# A minibinder interface with ribonuclease HII

Target, ribonuclease HII from an unclassified Bdellovibrio (possibly one domain): MKAWTSYRPKPVIGVDEVGRGSLAGPVFAAAVVLKHERLPKFLKDSKLLSRKQRIDVFREICREHRVAIGIATVEEIALLNIVYASTLAMKRAVSGLKLKKGHVLVDGRLRIPVLPKEFQQTPVVKGDLLFAPVSAASIIAKVARDELMAELGKEFPQYGWQHNAGYATASHIKALREYGPCRLHRKSFSQVSLPFIF

Starting minibinder, 81 residues: MKKSLYEILAEMLDKLEKAAENNDEDDIEEFAKQFGISETLAIIMFKAFKSKLDEYSEPGSSDEEDETRKKAFRTLEKIFR

Predicted structure:
Amino acid sequence: MKAWTSYRPKPVIGVDEVGRGSLAGPVFAAAVVLKHERLPKFLKDSKLLSRKQRIDVFREICREHRVAIGIATVEEIALLNIVYASTLAMKRAVSGLKLKKGHVLVDGRLRIPVLPKEFQQTPVVKGDLLFAPVSAASIIAKVARDELMAELGKEFPQYGWQHNAGYATASHIKALREYGPCRLHRKSFSQVSLPFIF
Amino acid sequence: MKKSLYEILAEMLDKLEKAAENNDEDDIEEFAKQFGISETLAIIMFKAFKSKLDEYSEPGSSDEEDETRKKAFRTLEKIFR
């Protein structure tokens, strides 16, 4: 991973978002300031971790570092659209750190347009693979959203959210055809609203 | 005397605000037990609550602060319930 401690102004903040492509549930973002460079072994290879191991990494990051989570609800996605809702989630995550300034390393191609000017921003394509603060934010956002979707799946077990997190898997699409959408589905998304979805 | 749903929510709001500021593991464990959710979900709620509180709050009277906190809690409740 690339060195991140040279960026100014301090602190350096990693930001990532999860759930933009999901058919159901909120969008999550996380903002992380690493207090030191001792990181969980599997930070880079989080996809290979079991759910339990990933939760253990999530809890370690929360204990050892500064973490905030931002959420944009299904209602906010419908009101704003998915692009602005993702931006709102990221702004909320940064705001939750209670910082007056910093350097945001944000995953992707675009800045977070609603942040105060005291926050410098560097968009980084595949930033979660390149910078440890962004990789930590990616894991925080993913675990947080996956755990919420699993809990919501207790109320709506027919959609398989404990396994698919609301993404357009074959089983989720089959359930949409069989049962129709519920209140947590993003009804503006074509795969949710169009009856001829393959 | 049996507590109303609103009294229970008001008590949760006070605990949630304090736990979110302090990252207190004992408060997280007690919160999770009280609401029948995993400790991981409780941590998620605490980290998200701080973000939401800033969006809705303006410094002011205790009544304004209570309404802002109730709004933030209702938003979190919709997300986690």
């Amino acid at each position: 991973m690339k060195a991140w401690t040279s960026y100014r102004p301090k602190p350096v903040i990693g930001v990532d978002e999860v759930g933009r492509g999901s058919l159901a549930g909120p969008v999550f973002a996380a903002a992380v300031v690493l207090k030191h460079e001792r990181l969980p072994k599997f930070l880079k290879d989080s996809k290979l971790l079991s759910r339990k191991q990933r939760i253990d990494v999530f809890r370690e990051i929360c204990r050892e570092h500064r973490v905030a989570i931002g959420i944009a609800t299904v209602e906010e996605i419908a009101l704003l659209n998915i692009v602005y809702a993702s931006t709102l989630a990221m702004k909320r995550a940064v705001s939750g750190l209670k910082l007056k300034k910093g350097h945001v390393l944000v995953d992707g191609r675009l800045r977070i347009p609603v942040l105060p000017k005291e926050f410098q921003q560097t968009p980084v394509v595949k930033g979660d693979l390149l910078f440890a603060p962004v990789s930590a934010a990616s894991i925080i956002a993913k675990v947080a959203r996956d755990e919420l979707m699993a809990e919501l799946g207790k109320e709506f077990p027919q959609y398989g959210w404990q396994h698919n997190a609301g993404y357009a898997t074959a089983s989720h699409i089959k359930a949409l055809r069989e049962y129709g959408p519920c209140r947590l589905h993003r009804k503006s998304f074509s795969q949710v609203s169009l009856p001829f979805i393959f | 005397m049996k507590k109303s749903l609103y009294e229970i929510l008001a008590e949760m709001l006070d605990k949630l605000e304090k736990a979110a500021e302090n990252n207190d593991e004992d408060d997280i464990e007690e919160f999770a037990k009280q609401f029948g959710i995993s400790e991981t979900l409780a941590i998620i709620m605490f980290k998200a609550f701080k973000s939401k509180l800033d969006e809705y709050s303006e410094p002011g009277s205790s009544d304004e602060e209570d309404e802002t906190r109730k709004k933030a809690f209702r938003t979190l409740e919709k997300i986690f319930r």

The site centres on the target's hydrophobic Phe58, Ile69, Ile71, Ala144 and Leu148, bordered by its charged Arg59, Glu76, Arg92 and Lys98. The starting binder meets it with helices 3 and 4. All structures and outcomes here come from prediction, not laboratory measurement.

Each variant is built from and compared with the incumbent, the best design so far. Residues belong to the binder unless marked as the target's.

## Helices 3 and 4

Problem: Would a variant with aspartate in place of Ala48, asparagine in place of Ser51 and leucine in place of Asp54 outcompete the incumbent?

Solution: No, it is predicted to lose. In the incumbent, Ala48 rests on target Ile71, Ser51 hydrogen-bonds to the backbone of target Ile69 and Arg92, and Asp54 pairs with target Lys98. The variant cannot be placed reliably; a charge against target Ile71 is one possible cause.

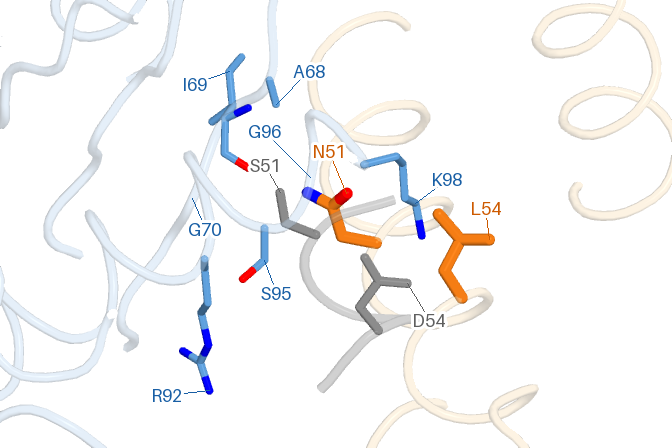
Asn51 and Leu54 overlaid on the incumbent's pose near target Ile69, Arg92 and Lys98, with old side chains gray, new ones orange and target residues blue. Each close-up shows one of several predicted models, with close polar atoms joined by dashes; the discussion ignores those that don't recur across predictions.

Problem: Might isoleucine in place of Tyr56 and tyrosine in place of Thr75 be expected to weaken binding?

Solution: No; predicted binding improves, and both substitutions stay. Thr75 only grazes target Thr73, whereas Tyr75 lies against target Ile71, Thr73 and Arg92 and hydrogen-bonds to that isoleucine's backbone. Position 56 loses a marginal contact with target Arg92. The new ring's reach probably helps, though neither substitution is tested alone.

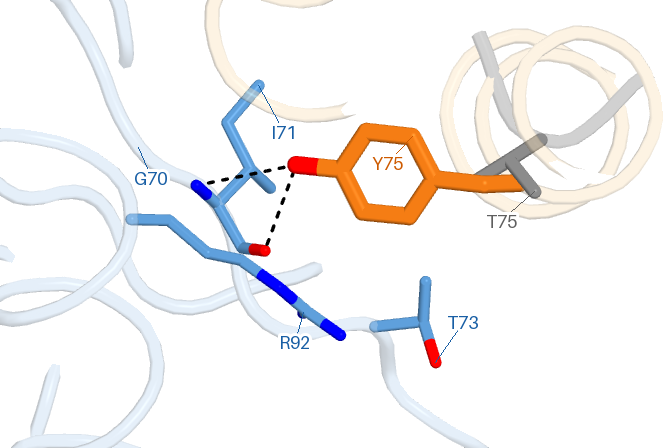
Tyrosine in place of Thr75, beside target Ile71, Thr73 and Arg92.

Problem: Any binding penalty from phenylalanine in place of Thr40 and tryptophan in place of Ile43?

Solution: Yes, a large predicted penalty. Both original residues touch target Phe58, and Ile43 also meets target Arg59. The variant has no dependable placement, perhaps because two bulky rings crowd this end of helix 3.

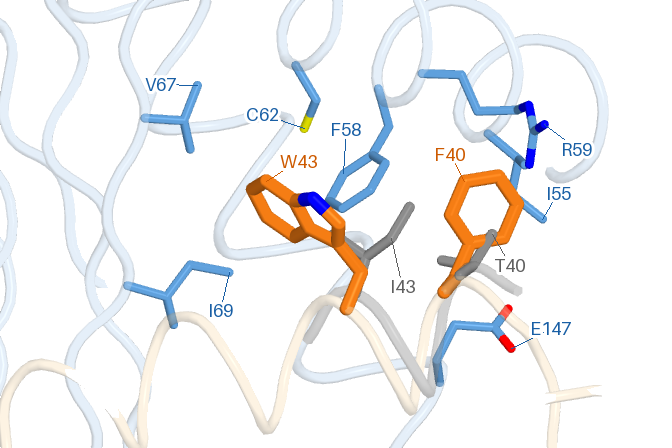
The Phe40 and Trp43 substitutions, near target Phe58 and Arg59.

Problem: Is a variant with phenylalanine in place of Lys47, valine in place of Tyr75 and leucine in place of Phe80 better, worse or the same?

Solution: Far worse, by prediction, and its position is uncertain. Lys47 lies along target Cys62, Val67 and Ile69, bonding to that valine's backbone, while Phe80 covers target Leu148. Neither Phe47 nor Val75 can form a side-chain hydrogen bond, so two links to the target's backbone are presumably lost.

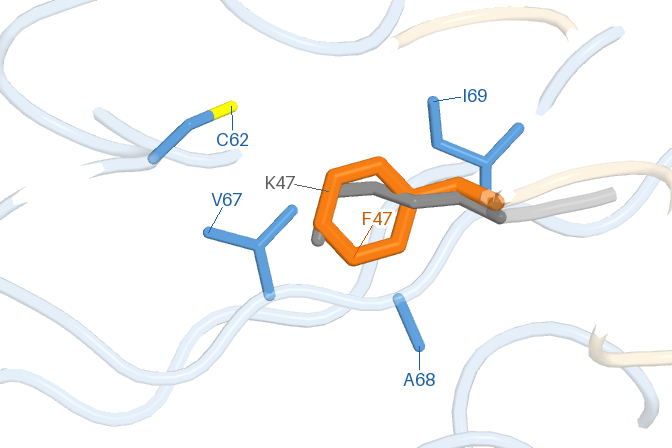
Phenylalanine in place of Lys47, near target Cys62, Val67 and Ile69.

## Around target Ala144 and Leu148

Problem: Would a variant with arginine in place of Leu5, methionine in place of Ile44 and arginine in place of Phe80 outcompete the incumbent?

Solution: No, it is predicted to lose heavily, with no clear binding arrangement. Ile44 nestles among target Phe28, Phe58 and Ala144, and Phe80 meets target Leu148, a poor partner for a charge. Leu5 has no stable target contact, but arginine there could disturb the binder's fold.

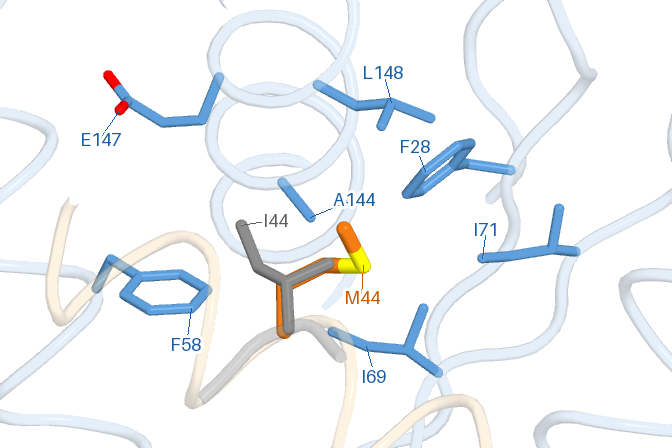
Methionine in place of Ile44, among target Phe28, Phe58 and Ala144.

Problem: Might histidine in place of Leu41 and lysine in place of Ile79 weaken binding?

Solution: Yes, much poorer binding is expected. Leu41 leans on target Glu151, and Ile79 on target Ile71, Thr73 and Leu148. The new contacts are unresolved, but burying lysine's charge on that largely nonpolar surface is probably costly.

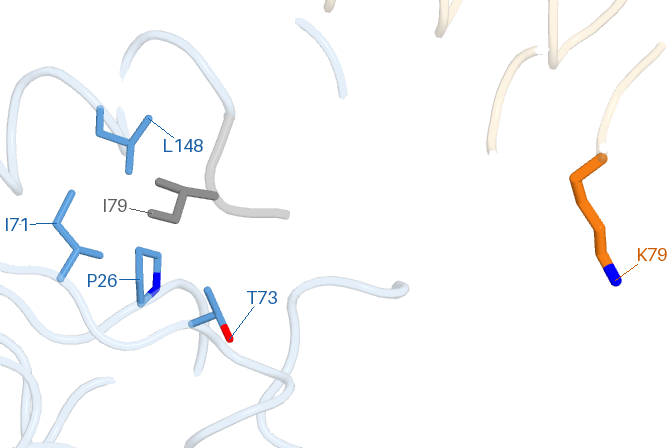
Lysine in place of Ile79, overlaid on the incumbent's pose near target Ile71 and Leu148.

Problem: Any binding penalty from serine in place of Met1 and asparagine in place of Phe80?

Solution: Yes, a penalty is predicted, and the variant's placement is unclear. Met1 makes no lasting target contact, so the likelier cause is trading the ring that covers target Leu148 for a small polar amide.

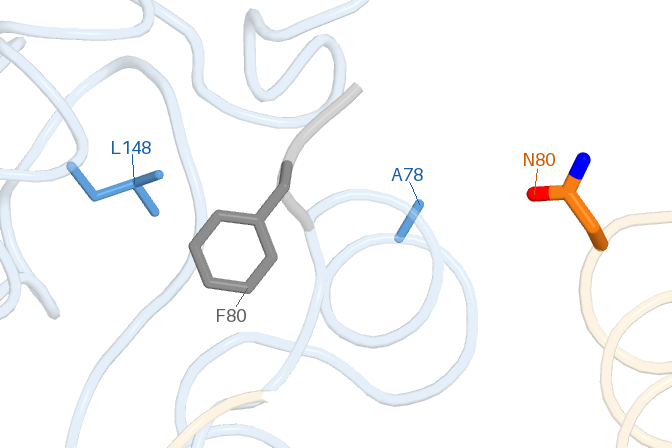
Asparagine in place of Phe80, overlaid on the incumbent's pose near target Ala78 and Leu148.

## Along helix 3

Problem: Is a variant with serine in place of Lys2, alanine in place of Ser51 and glutamine in place of Arg81 better, worse or the same?

Solution: Worse, by prediction. Ala51 lacks the hydroxyl that bonds to the backbone of target Ile69, and only brushes the target. Position 2 stays off the interface and position 81 keeps its backbone hydrogen bond to target Arg183, which points to the lost hydroxyl.

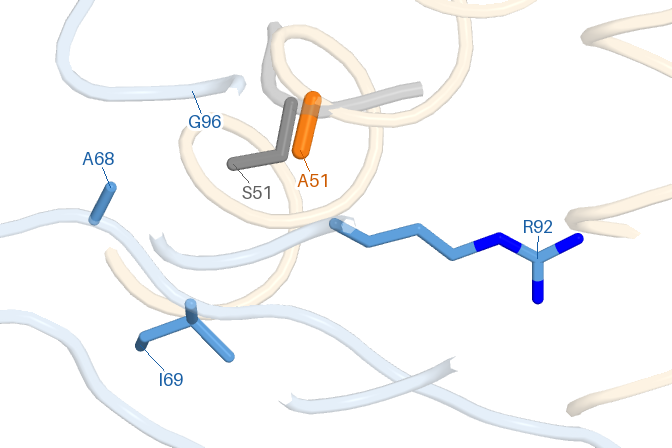
Alanine in place of Ser51, near target Ile69, Arg92 and Gly96.

Problem: Would a variant with threonine in place of Glu39 and leucine in place of Asp54 outcompete the incumbent?

Solution: Yes, it is predicted to, and it becomes the incumbent. Salt bridges to target Arg59 and Lys98 both disappear. Thr39 merely skims that arginine, but Leu54 spreads over target Ser95, Gly96 and Lys98. Exposed ion pairs often contribute little, so broader packing may outweigh them.

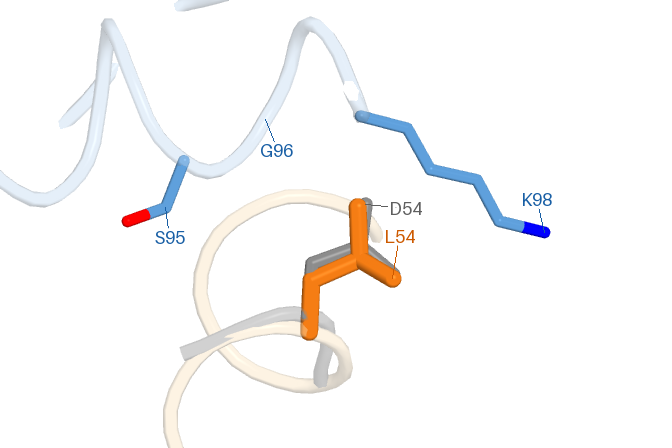
Leucine in place of Asp54, beside target Ser95, Gly96 and Lys98.

## Helix 4 and the interface edges

Problem: Might tyrosine in place of Lys3, methionine in place of Lys15, glutamine in place of Lys78 and valine in place of Ile79 weaken binding?

Solution: No; better binding is expected, and all four carry forward. Gln78 trades a salt bridge with target Glu75 for packing against it and target Thr73. Val79 keeps target Ile71 but leaves that threonine, while positions 3 and 15 remain off the interface. Elsewhere, Glu58 gains a salt bridge to target Lys91 and a hydrogen bond to target Ser95, and Leu41 loses target Leu148. No single substitution can take the credit.

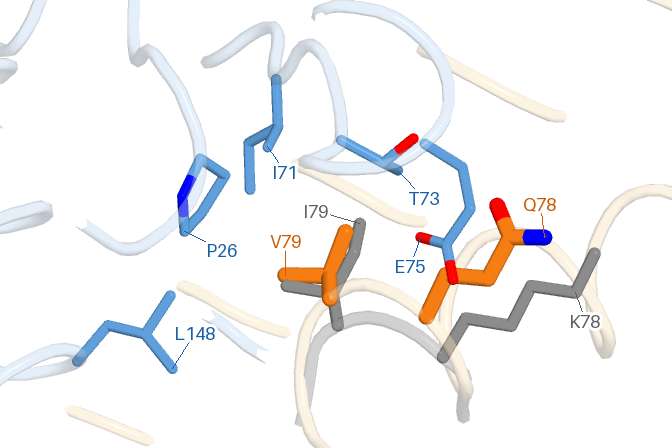
The Val79 and Gln78 substitutions, near target Ile71, Thr73 and Glu75.

Problem: Any binding penalty from valine in place of Tyr75 and arginine in place of Gln78?

Solution: Yes, a severe predicted penalty. Val75 loses the tyrosine's packing and hydrogen bond, and Arg78 scarcely reaches target Glu75. Despite some gains elsewhere, Ala48 also parts from target Ile71, Ile44 from target Phe28 and Glu25 from target Arg63. Valine seems too short to anchor helix 4.

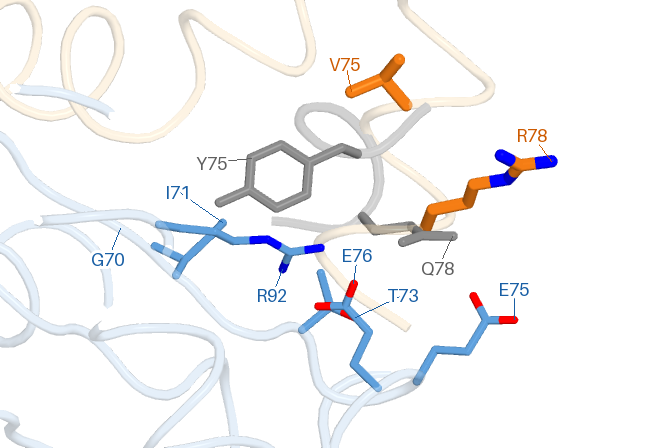
The Val75 and Arg78 substitutions, near target Ile71, Thr73 and Glu75.

Problem: Is a variant with glutamate in place of Ala10, isoleucine in place of Thr40 and glutamine in place of Arg81 better, worse or the same?

Solution: Better, by prediction, so it takes over as incumbent. Ile40 keeps target Phe58 and exchanges target Ile55 for target Glu147. Position 10 remains off the interface, Gln81 loses the hydrogen bond to target Arg183, and Thr39 leaves target Arg59. A more hydrophobic neighbour for target Phe58 may explain the gain.

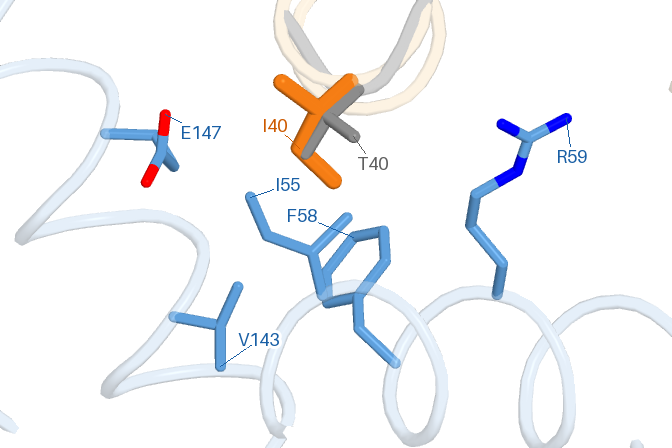
Isoleucine in place of Thr40, near target Ile55, Phe58 and Glu147.

## Beside the target's arginines

Problem: Would a variant with glycine in place of Ala48 and tyrosine in place of Glu55 outcompete the incumbent?

Solution: No, it is predicted to fall far behind, with no trustworthy placement. Glycine removes the methyl resting on target Ile71 and may loosen helix 3. Tyrosine cannot reproduce Glu55's salt bridge with target Arg92. Either could be responsible.

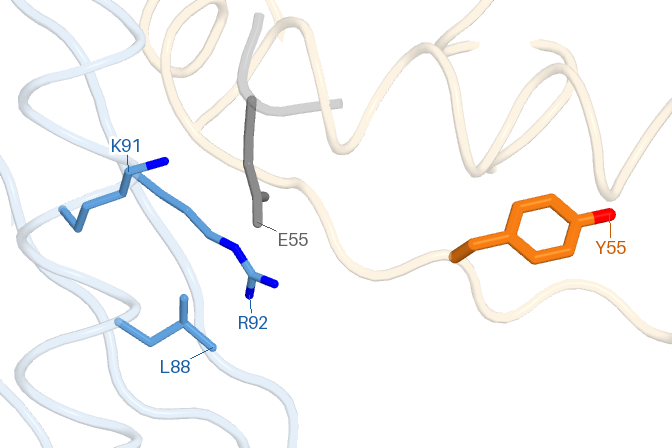
Tyrosine in place of Glu55, overlaid on the incumbent's pose near target Lys91 and Arg92.

Problem: Might glutamine in place of Glu25, glutamate in place of Ile43 and threonine in place of Ser51 weaken binding?

Solution: Yes, far poorer binding is expected. On helix 2, position 25 loses salt bridges to target Arg59 and Arg63. Position 43 abandons target Phe58 to pair with target Arg59, which also loses Glu29 as a partner. Thr51 touches target Gly96 but misses the backbone of target Ile69, suggesting that a hydroxyl alone is not enough.

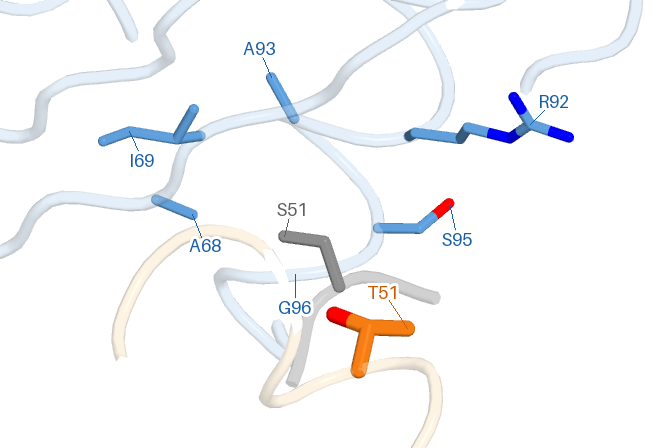
Threonine in place of Ser51, near target Ile69 and Gly96.

Problem: Any binding penalty from aspartate in place of Glu25, isoleucine in place of Lys50 and glutamate in place of Gln81?

Solution: Yes, a steep one is predicted. Asp25 keeps the charge yet loses both salt bridges, only grazing target Arg63. Position 50 remains marginal, and Glu81 regains the backbone hydrogen bond to target Arg183. Aspartate's shorter reach is the likeliest cause.

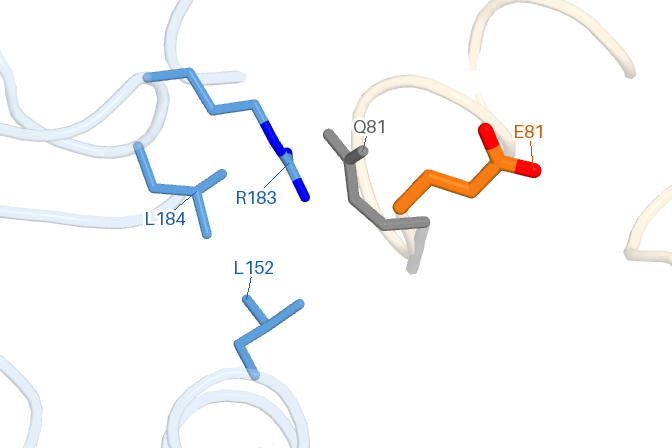
Glutamate in place of Gln81, near target Leu152 and Arg183.

## The binder's periphery

Problem: Is a variant with proline in place of Met1 and leucine in place of Met12 better, worse or the same?

Solution: About the same, by prediction, so the incumbent stays. Neither position consistently touches the target before or after.

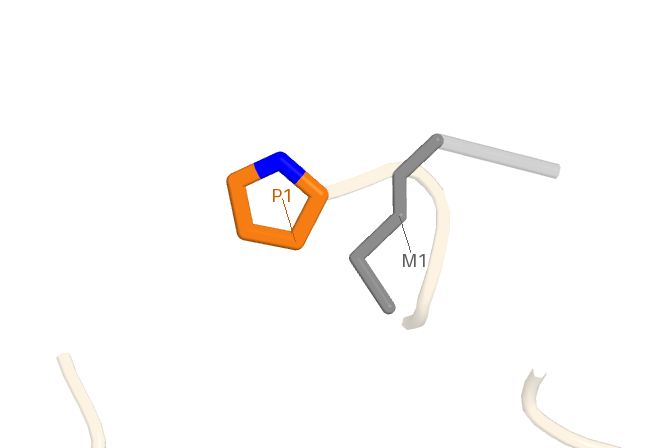
Proline in place of Met1, with no target residue close enough to draw.

Problem: Would a variant with arginine in place of Gln78 and asparagine in place of Gln81 outcompete the incumbent?

Solution: Plausibly not; they are predicted to be evenly matched, and the incumbent stays. Arg78 keeps target Glu75 but loses target Thr73, while Asn81 gains a backbone hydrogen bond to target Arg183. This tolerance suggests that Val75 drives the earlier loss alongside Arg78.

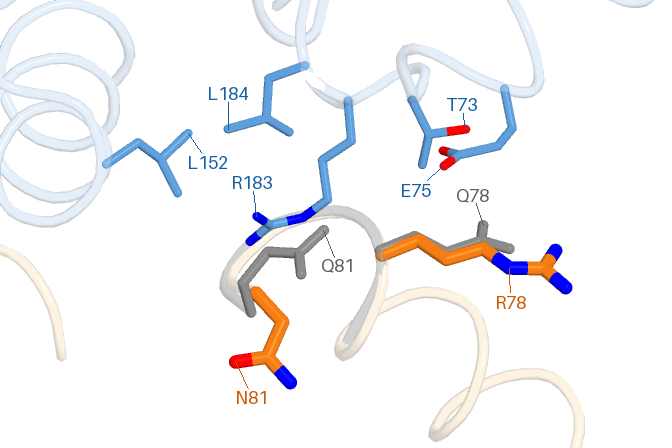
The Asn81 and Arg78 substitutions, near target Thr73, Glu75 and Arg183.

## The whole interface

The best design is the variant that introduces Glu10, Ile40 and Gln81, and it is predicted to bind far better than the start. It inherits Tyr3, Met15, Thr39, Leu54, Ile56, Tyr75, Gln78 and Val79.

Its sequence: MKYSLYEILEEMLDMLEKAAENNDEDDIEEFAKQFGISTILAIIMFKAFKSKLLEISEPGSSDEEDETRKKAFRYLEQVFQ

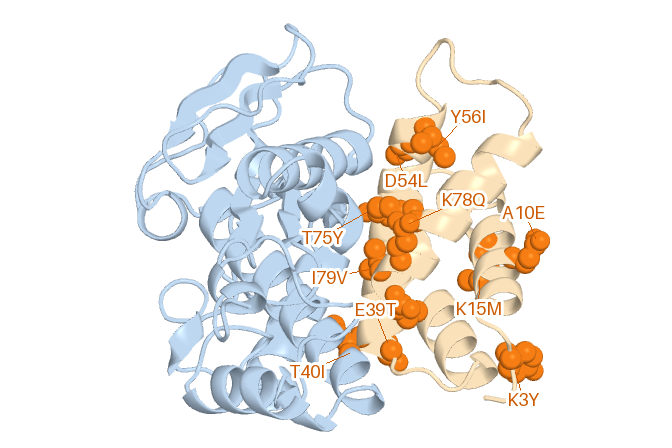
The final complex, target pale blue and binder pale orange, with side chains that differ from the start as orange spheres.

Because substitutions come in groups, individual roles are inferred. The predictions favor a nonpolar centre: medium-sized Ile40 and Ile43 on target Phe58, Ile44 against target Phe28 and Ala144, compact Ala48 and Val79 on target Ile71, and aromatic Phe80 on target Leu148.

They also favor side chains that hydrogen-bond to the target's backbone: Lys47 to target Val67, Ser51 to target Ile69 and Tyr75 to target Ile71. At the rim, they prefer leucine at 54 beside target Lys98, and glutamates facing other positive charges: Glu25 and Glu29 at the target's Arg59/Arg63 patch, Glu55 at target Arg92 and Glu58 at target Lys91. Positions 78 and 81 appear more forgiving.

Variants fare worse in prediction when they put charged or polar groups into the nonpolar centre, place large rings at both 40 and 43, shorten or neutralize Glu25, or give up the hydrogen bonds made by Lys47, Ser51 or Tyr75.